# Substitutions in a minibinder against a DUF3293 domain-containing protein

The target is a DUF3293 domain-containing protein from Pirinhizobacter.

Target sequence: MALVNAHDTAYRRTDYRVRLPRGGHASIRVDAPLPPELSAVIGEACWAIITGWNPGSVRQSPEVNRAAQRRLLGLLKAASPSVLWPSVGVGNQLWREASLFVVGIDAWRILAIAEACGQHAIVCGKGKARPALAWL

Starting binder: MSEEEEERKVDLKLLKSAVERLKKSGNSGSDSVFILAQVFHILRRARRRGNFTKEIKEEMKEILEVVEDIDDSNPPYVQSLARELKAILKEDQ

Predicted structure:
């Protein structure tokens, strides 16, 4: 739990830039209102930002991270989401972490997938609720 | 071996955090959906690992009290969680 608390601030400071299919980005931030472009796409559904990178919160090589992200993508596709778009988490000093924005998968299923990929937290919400952290 | 103790401590801390968040948000279904899904996930994980301790059961009682009014308007897995929590707590009395 000390590790969870130590990383909480980093998650809350991260800008999660979701790539829009017609170009450009829309930002999700923990505890901030959703941007209108994403609220429209989400509707009343469950959504999440999930990464495959750095399973177990241990820094990995780019090759391992690409493989982990492909595995995450496969698991999310199998769950038949209504939306599955690339995103990138941007932290301090322009730290970047690849992630996926997903809409239309049951919340329990999203958390199970994230745990299977070794992730300790996700950014998530339902409908108009503010983006939240869910720790695993 | 302390790995099992670490897992129990993590599960317990996450459940305690969930109770606090439910109490803050306990008036909106949308705000509580992922919190309840998290509780269900952690509870299933604790059962799978054999970590269903007295302390975890006490947190389950707290969660059940907050979600006592769950009905058909809630997602099926939320309804199932409430039934399972009630059954577990009743079995231990």
């Amino acid at each position: 739990m000390a590790l969870v608390n130590a990383h909480d601030t980093a998650y809350r400071r991260t800008d999660y830039r979701v790539r829009l299919p017609r170009g450009g980005h829309a930002s999700i931030r923990v505890d901030a209102p959703l941007p209108p472009e994403l609220s429209a796409v989400i509707g009343e559904a469950c959504w999440a930002i999930i990464t495959g990178w750095n399973p177990g919160s241990v820094r990995q090589s780019p090759e391992v991270n690409r493989a982990a992200q492909r595995r995450l993508l496969g698991l999310l596709k199998a769950a038949s989401p209504s939306v599955l778009w690339p995103s990138v988490g941007v932290g301090n000093q322009l730290w970047r972490e690849a992630s996926l924005f997903v809409v239309g998968i049951d919340a329990w299923r999203i958390l199970a997938i994230a745990e299977a990929c070794g992730q300790h937290a996700i950014v998530c919400g339902k409908g108009k609720a503010r983006p939240a952290l869910a720790w695993l | 071996m302390s790995e099992e103790e670490e897992e129990r401590k993590v599960d317990l801390k996450l459940l305690k955090s969930a109770v606090e968040r439910l109490k803050k948000s306990g008036n909106s279904g949308s705000d509580s959906v992922f919190i309840l899904a998290q509780v269900f996930h952690i509870l299933r994980r604790a059962r799978r690992r054999g970590n269903f301790t007295k302390e975890i059961k006490e947190e389950m009682k707290e969660i059940l009290e907050v979600v006592e009014d769950i009905d058909d308007s809630n997602p099926p897995y939320v309804q199932s969680l409430a039934r399972e929590l009630k059954a577990i707590l009743k079995e231990d009395q």

All structures and substitution effects here are computed predictions, not measurements.

## R to K at position 21, A to G at position 37

This candidate is predicted to bind more weakly than the starting design, its parent. Binder A37, in helix 2, rests against target A107 and W108, whereas glycine only grazes W108 and L111. In helix 1, K21 loses the arginine's faint contact with target L133. Glycine removes a packing methyl group and tends to destabilize helices, making it the likelier cause.

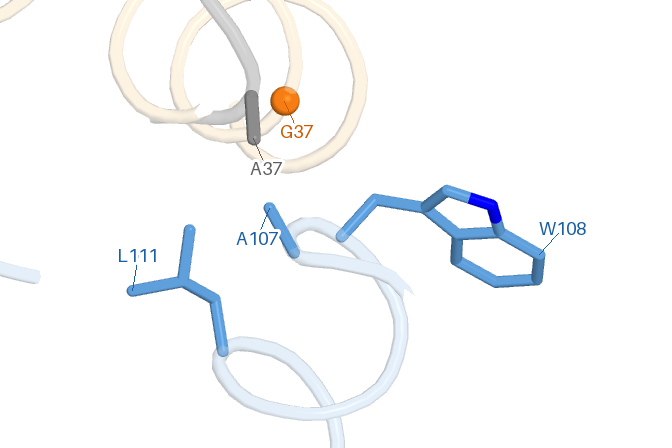
A to G at binder position 37 near target A107, W108 and L111, with the old side chain gray, the new one orange and target residues blue. Throughout, dashed lines are the polar contacts of just the one model drawn; only those that persist from model to model count as bonds in the text.

## Q to Y at position 38, F to M at position 40

Predicted affinity is much lower, and the binder has no reliable placement. In the parent, Q38 hydrogen-bonds to the backbone of target W135, while F40 lightly brushes target W108. A bulky tyrosine probably cannot reproduce the glutamine's bond, although methionine may share the blame.

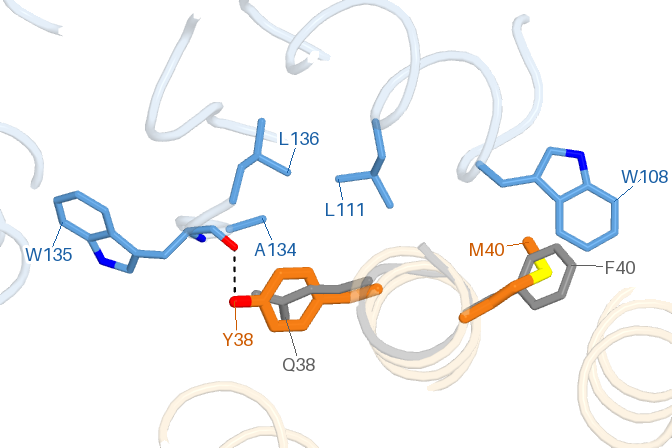
Q to Y at position 38 and F to M at position 40, with target W108, L111 and A134 to L136.

## V to Q at position 33, Y to I at position 77

These substitutions are predicted to be very harmful. Binder Q33 lies against target K126, as valine does. In helix 4, Y77 spans target D106, A107 and W108, but isoleucine reaches only W108. Either the shorter reach at 77 or the added polarity at 33 could be responsible.

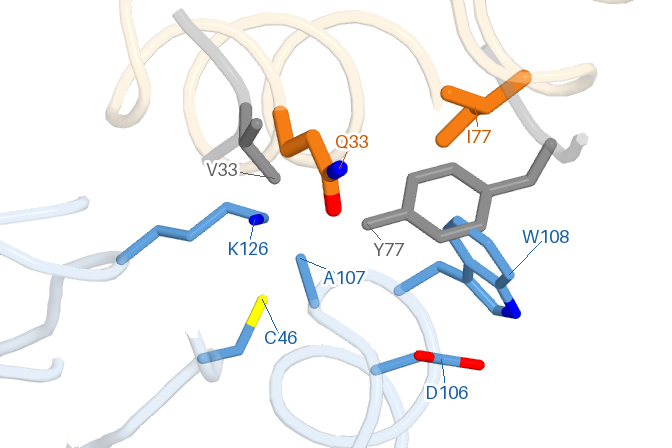
Y to I at position 77 and V to Q at position 33, with target C46, D106 to W108 and K126.

## R to E at position 21, H to K at position 41

Predicted affinity falls sharply, leaving the pose uncertain. The parent's H41 sits against target L111, E115 and L136 and hydrogen-bonds to E115. Lysine's charge suits a glutamate, but its flexible chain may not replace a ring that both packs and bonds. Binder R21 has little contact to lose, though its charge reversal could also matter.

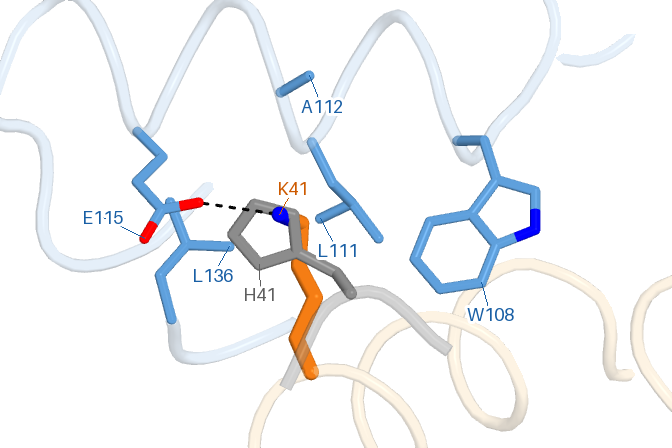
H to K at position 41, with target W108, L111, A112, E115 and L136.

## L to M at position 14, R to G at position 45

This pair is predicted to be very harmful, and no dependable complex emerges. Binder L14 normally packs against target W135 and L136, and R45 forms a salt bridge with target E115. Methionine stays hydrophobic, whereas glycine erases the charge pair and may loosen helix 2, so I suspect position 45 more.

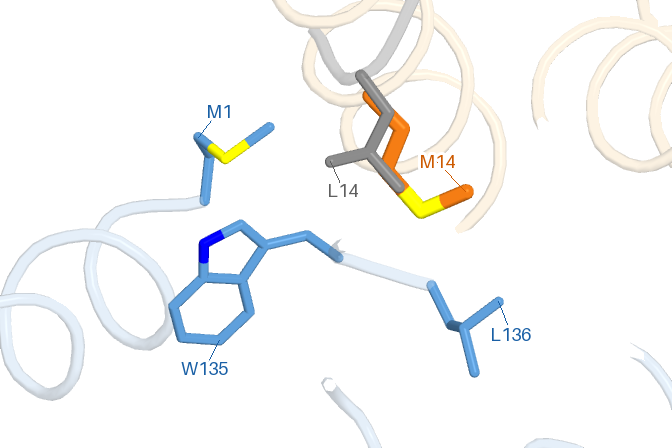
L to M at position 14, overlaid on the parent's pose, with target M1, W135 and L136.

## K to R at position 13, V to M at position 33

The candidate has lower predicted affinity. Binder R13 keeps the lysine's contact with target M1, and methionine at 33 retains target K126 while also reaching A107. Nothing is visibly lost, so the contacts do not explain the decline.

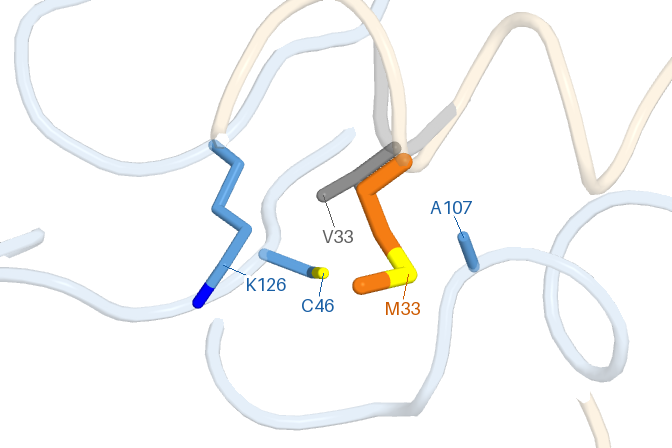
V to M at position 33, with target C46, A107 and K126.

## A to P at position 37, R to K at position 44

Predicted affinity is far below the parent's. Binder P37 keeps target A107 and W108 and adds L111, but K44 loses the arginine's light touch on W108, and binder Y77 leaves target D106. Proline lacks the backbone NH that a helix needs, so distortion of helix 2 plausibly outweighs the extra packing.

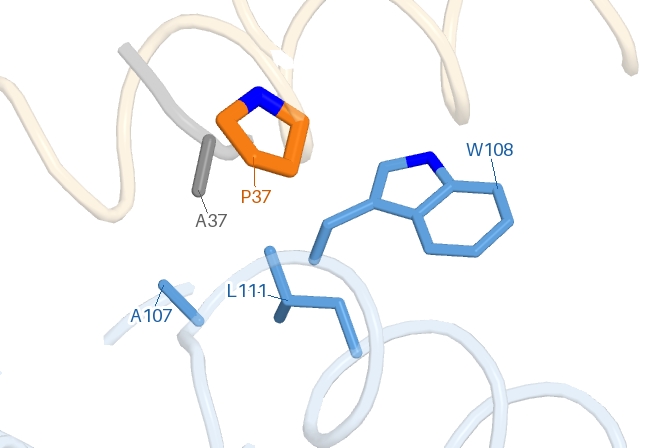
A to P at position 37, with target A107, W108 and L111.

## K to F at position 13, Y to T at position 77

Together these are predicted to be harmless, with no gain to displace the parent. Binder F13 packs on target V4 as well as M1. T77 gives up the tyrosine's contacts with target D106 to W108 and only skims K126. Either the changes offset each other or the tyrosine matters less than its contacts suggest.

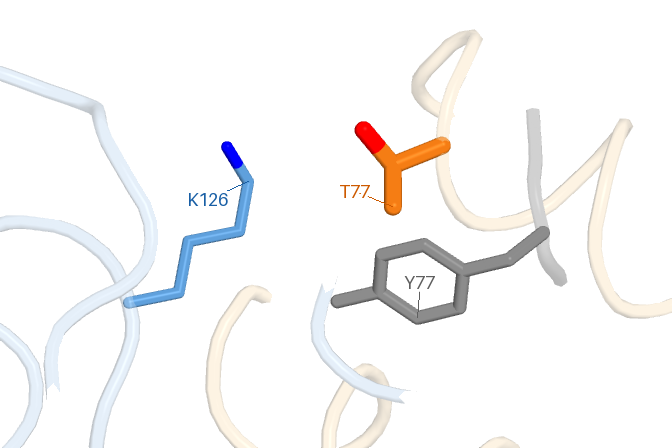
Y to T at position 77 near target K126, with the old binder overlaid on the new pose.

## K to V at position 13, Q to F at position 38

Predicted affinity is much lower, with no trustworthy pose. The parent's K13 only packs on target M1, while its Q38 bonds to the target's W135 backbone, which a phenylalanine side chain cannot do. Both aromatic replacements at 38 accompany large losses, pointing to a need for glutamine, though neither is tested alone.

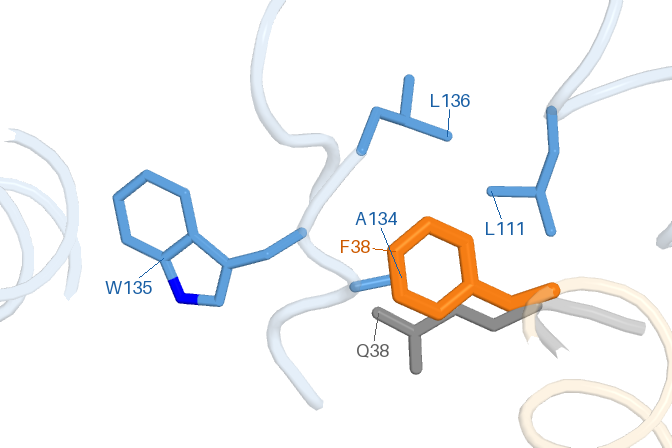
Q to F at position 38, overlaid on the parent's pose, with target L111 and A134 to L136.

## K to E at position 13, R to K at position 21

This combination is predicted to be helpful and becomes the parent. The binder's old contacts, K13 with target M1 and R21 faintly with L133, give way to no stable ones, so the contacts leave the gain unexplained. K21 also appears in the first candidate, which strengthens the suspicion that G37 causes that loss.

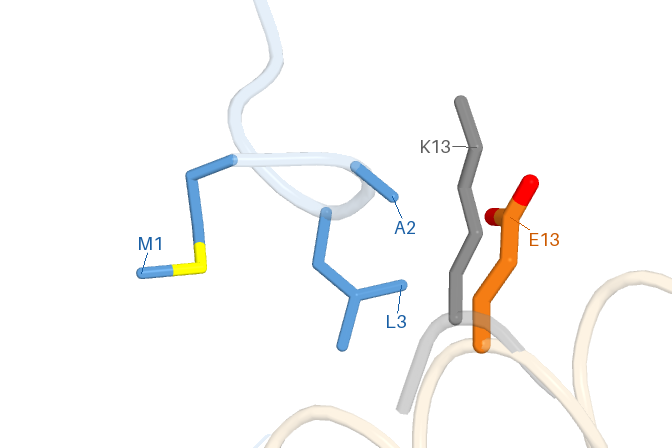
K to E at position 13, with target M1, A2 and L3.

## S to D at position 17, D to E at position 31

Predicted affinity is essentially unchanged, so the parent stays. Neither residue at binder position 17 holds a target contact. D31 grazes target A129 and R130, and E31 only A129. Elsewhere, binder E13 picks up target M1, while Y77 loses D106 and a hydrogen bond to the A107 backbone.

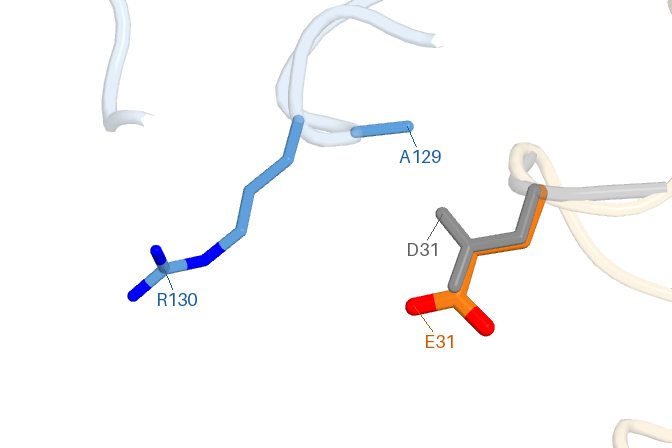
D to E at position 31, with target A129 and R130.

## E to R at position 20, F to L at position 34

The prediction is for much lower affinity. Binder position 20 stays clear of the target either way. F34, however, bridges target C46, C124 and G125 on the strands and A107 and I110 on the helix. Leucine keeps only C124 and G125, suggesting that hydrophobicity is insufficient without the ring's size and shape.

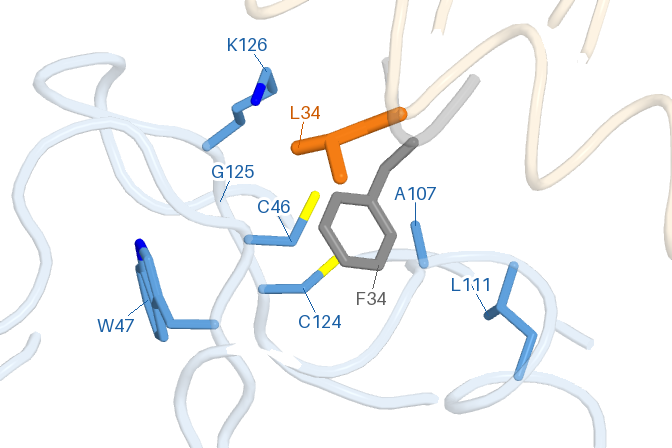
F to L at position 34, with target C46, W47, A107, L111 and C124 to K126.

## S to N at position 30, Y to E at position 77

Predicted affinity is higher, and both substitutions carry forward. In this parent, Y77 packs on target C46, D106 and K126 and bonds to the A107 backbone. E77 keeps only K126, but now forms a salt bridge with it. Binder N30 lies against K126 as serine does, and E13 regains target M1. The charge pair is an appealing explanation, though asparagine may contribute.

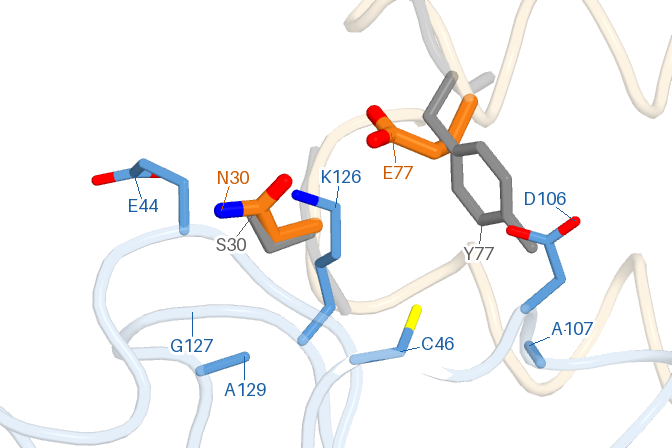
Y to E at position 77 and S to N at position 30, with target residues including E44, D106 and K126.

## D to E at position 31, F to W at position 40

The pair is predicted to be helpful, giving a new parent. Binder W40 packs on target W108, as F40 does in this parent, but offers a broader aromatic surface. E31 again just brushes target A129, dropping R130. Since E31 brings no gain alongside D17, tryptophan is the more probable source, although the background differs.

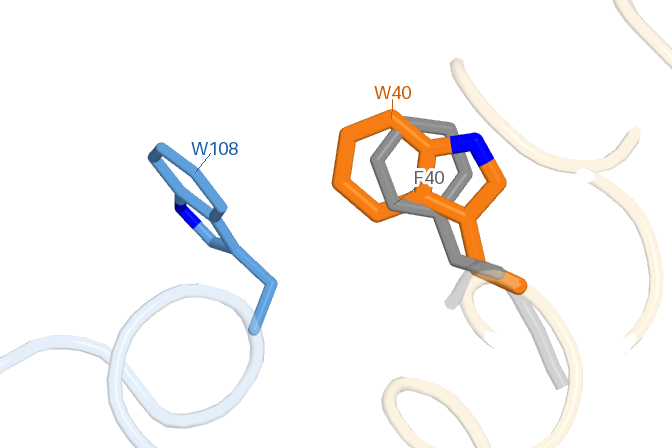
F to W at position 40, with target W108.

## K to E at position 24, Q to L at position 93

These substitutions are predicted to be harmless but bring no benefit, and are not kept. Binder position 24 in helix 1 and position 93 at the chain's end lack lasting target contacts before and after, which fits the neutral result.

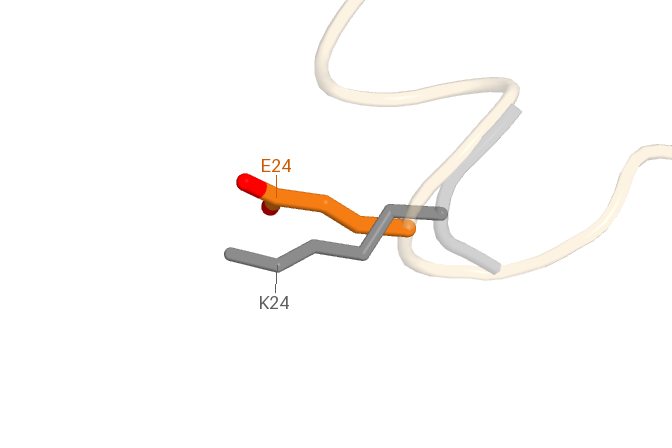
K to E at position 24, with no target residue close enough to draw.

## S to R at position 17, R to A at position 49

Predicted affinity is lower. Binder R17 gains a hydrogen bond to target N5 that serine lacks, and neither residue at 49 engages the target steadily. The contacts do not account for the loss.

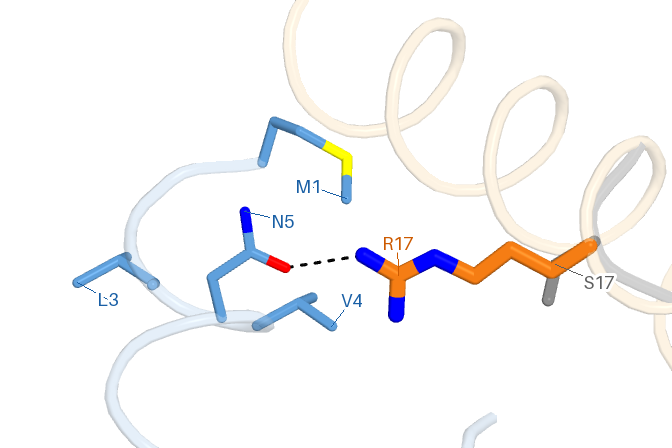
S to R at position 17, with target M1, L3, V4 and N5.

## E to K at position 7, S to R at position 17

Here predicted affinity holds level, and the parent is retained. Binder R17 again bonds to target N5, while position 7 remains out of contact. The previous loss may therefore come from removing R49, perhaps through helix stability or longer-range electrostatics, unless K7 is compensating here.

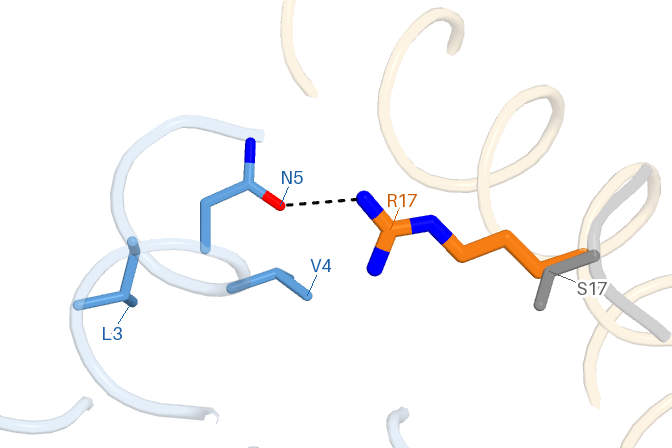
S to R at position 17, with target L3, V4 and N5.

## F to L at position 34, A to I at position 37

This candidate is predicted to be very harmful to binding, and its placement becomes unreliable. The parent's F34 covers target C46, A107, I110, L111, C124 and G125, with A37 against A107. Leucine probably underfills that surface again, while branched isoleucine may crowd the space alanine occupies.

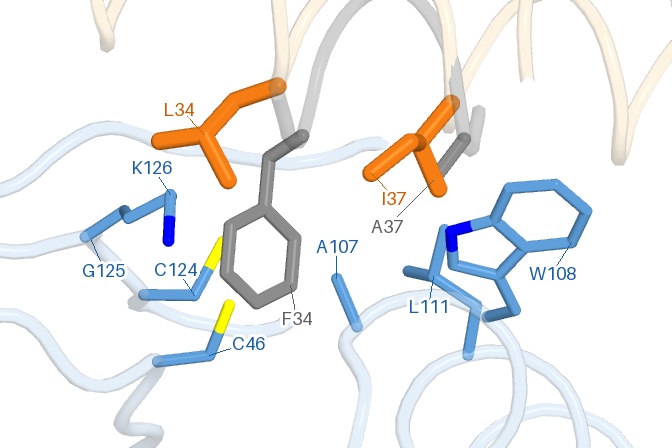
F to L at position 34 and A to I at position 37, with target residues including C46, A107, L111 and C124.

## The resulting design

The best design carries E13, K21, N30, E31, W40 and E77. Its predicted affinity is far higher than the starting binder's, and its interface is modelled with confidence.

Final binder: MSEEEEERKVDLELLKSAVEKLKKSGNSGNESVFILAQVWHILRRARRRGNFTKEIKEEMKEILEVVEDIDDSNPPEVQSLARELKAILKEDQ

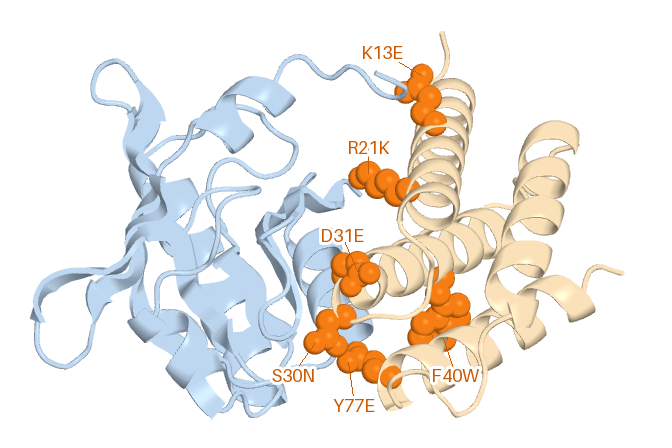
The final complex, with the target pale blue, the binder pale orange and side chains that differ from the start as orange spheres.

## What this target wants from a binder

Because the substitutions come in pairs, these preferences are inferences. The predictions favor an interface carried by binder helix 2, with phenylalanine at 34 between the target's strands and helix, a small alanine at 37 against target A107, and a large aromatic at 40 against target W108. Binder V33 against target K126, and L14 against target W135 and L136, complete the packing.

Around that core, they favor well-placed polar groups: binder Q38 bonding to the target's W135 backbone, and binder H41 and R45 engaging target E115. In the final model, binder N30 hydrogen-bonds to target E44, and E77 pairs with target K126 despite the like charge of target D106 nearby.

The changes to avoid, according to the predictions, are leucine at 34, aromatics at 38, lysine at 41, glycine at 45, and glycine, proline or isoleucine at 37. Extra contacts with the target's N-terminus show no clear predicted benefit.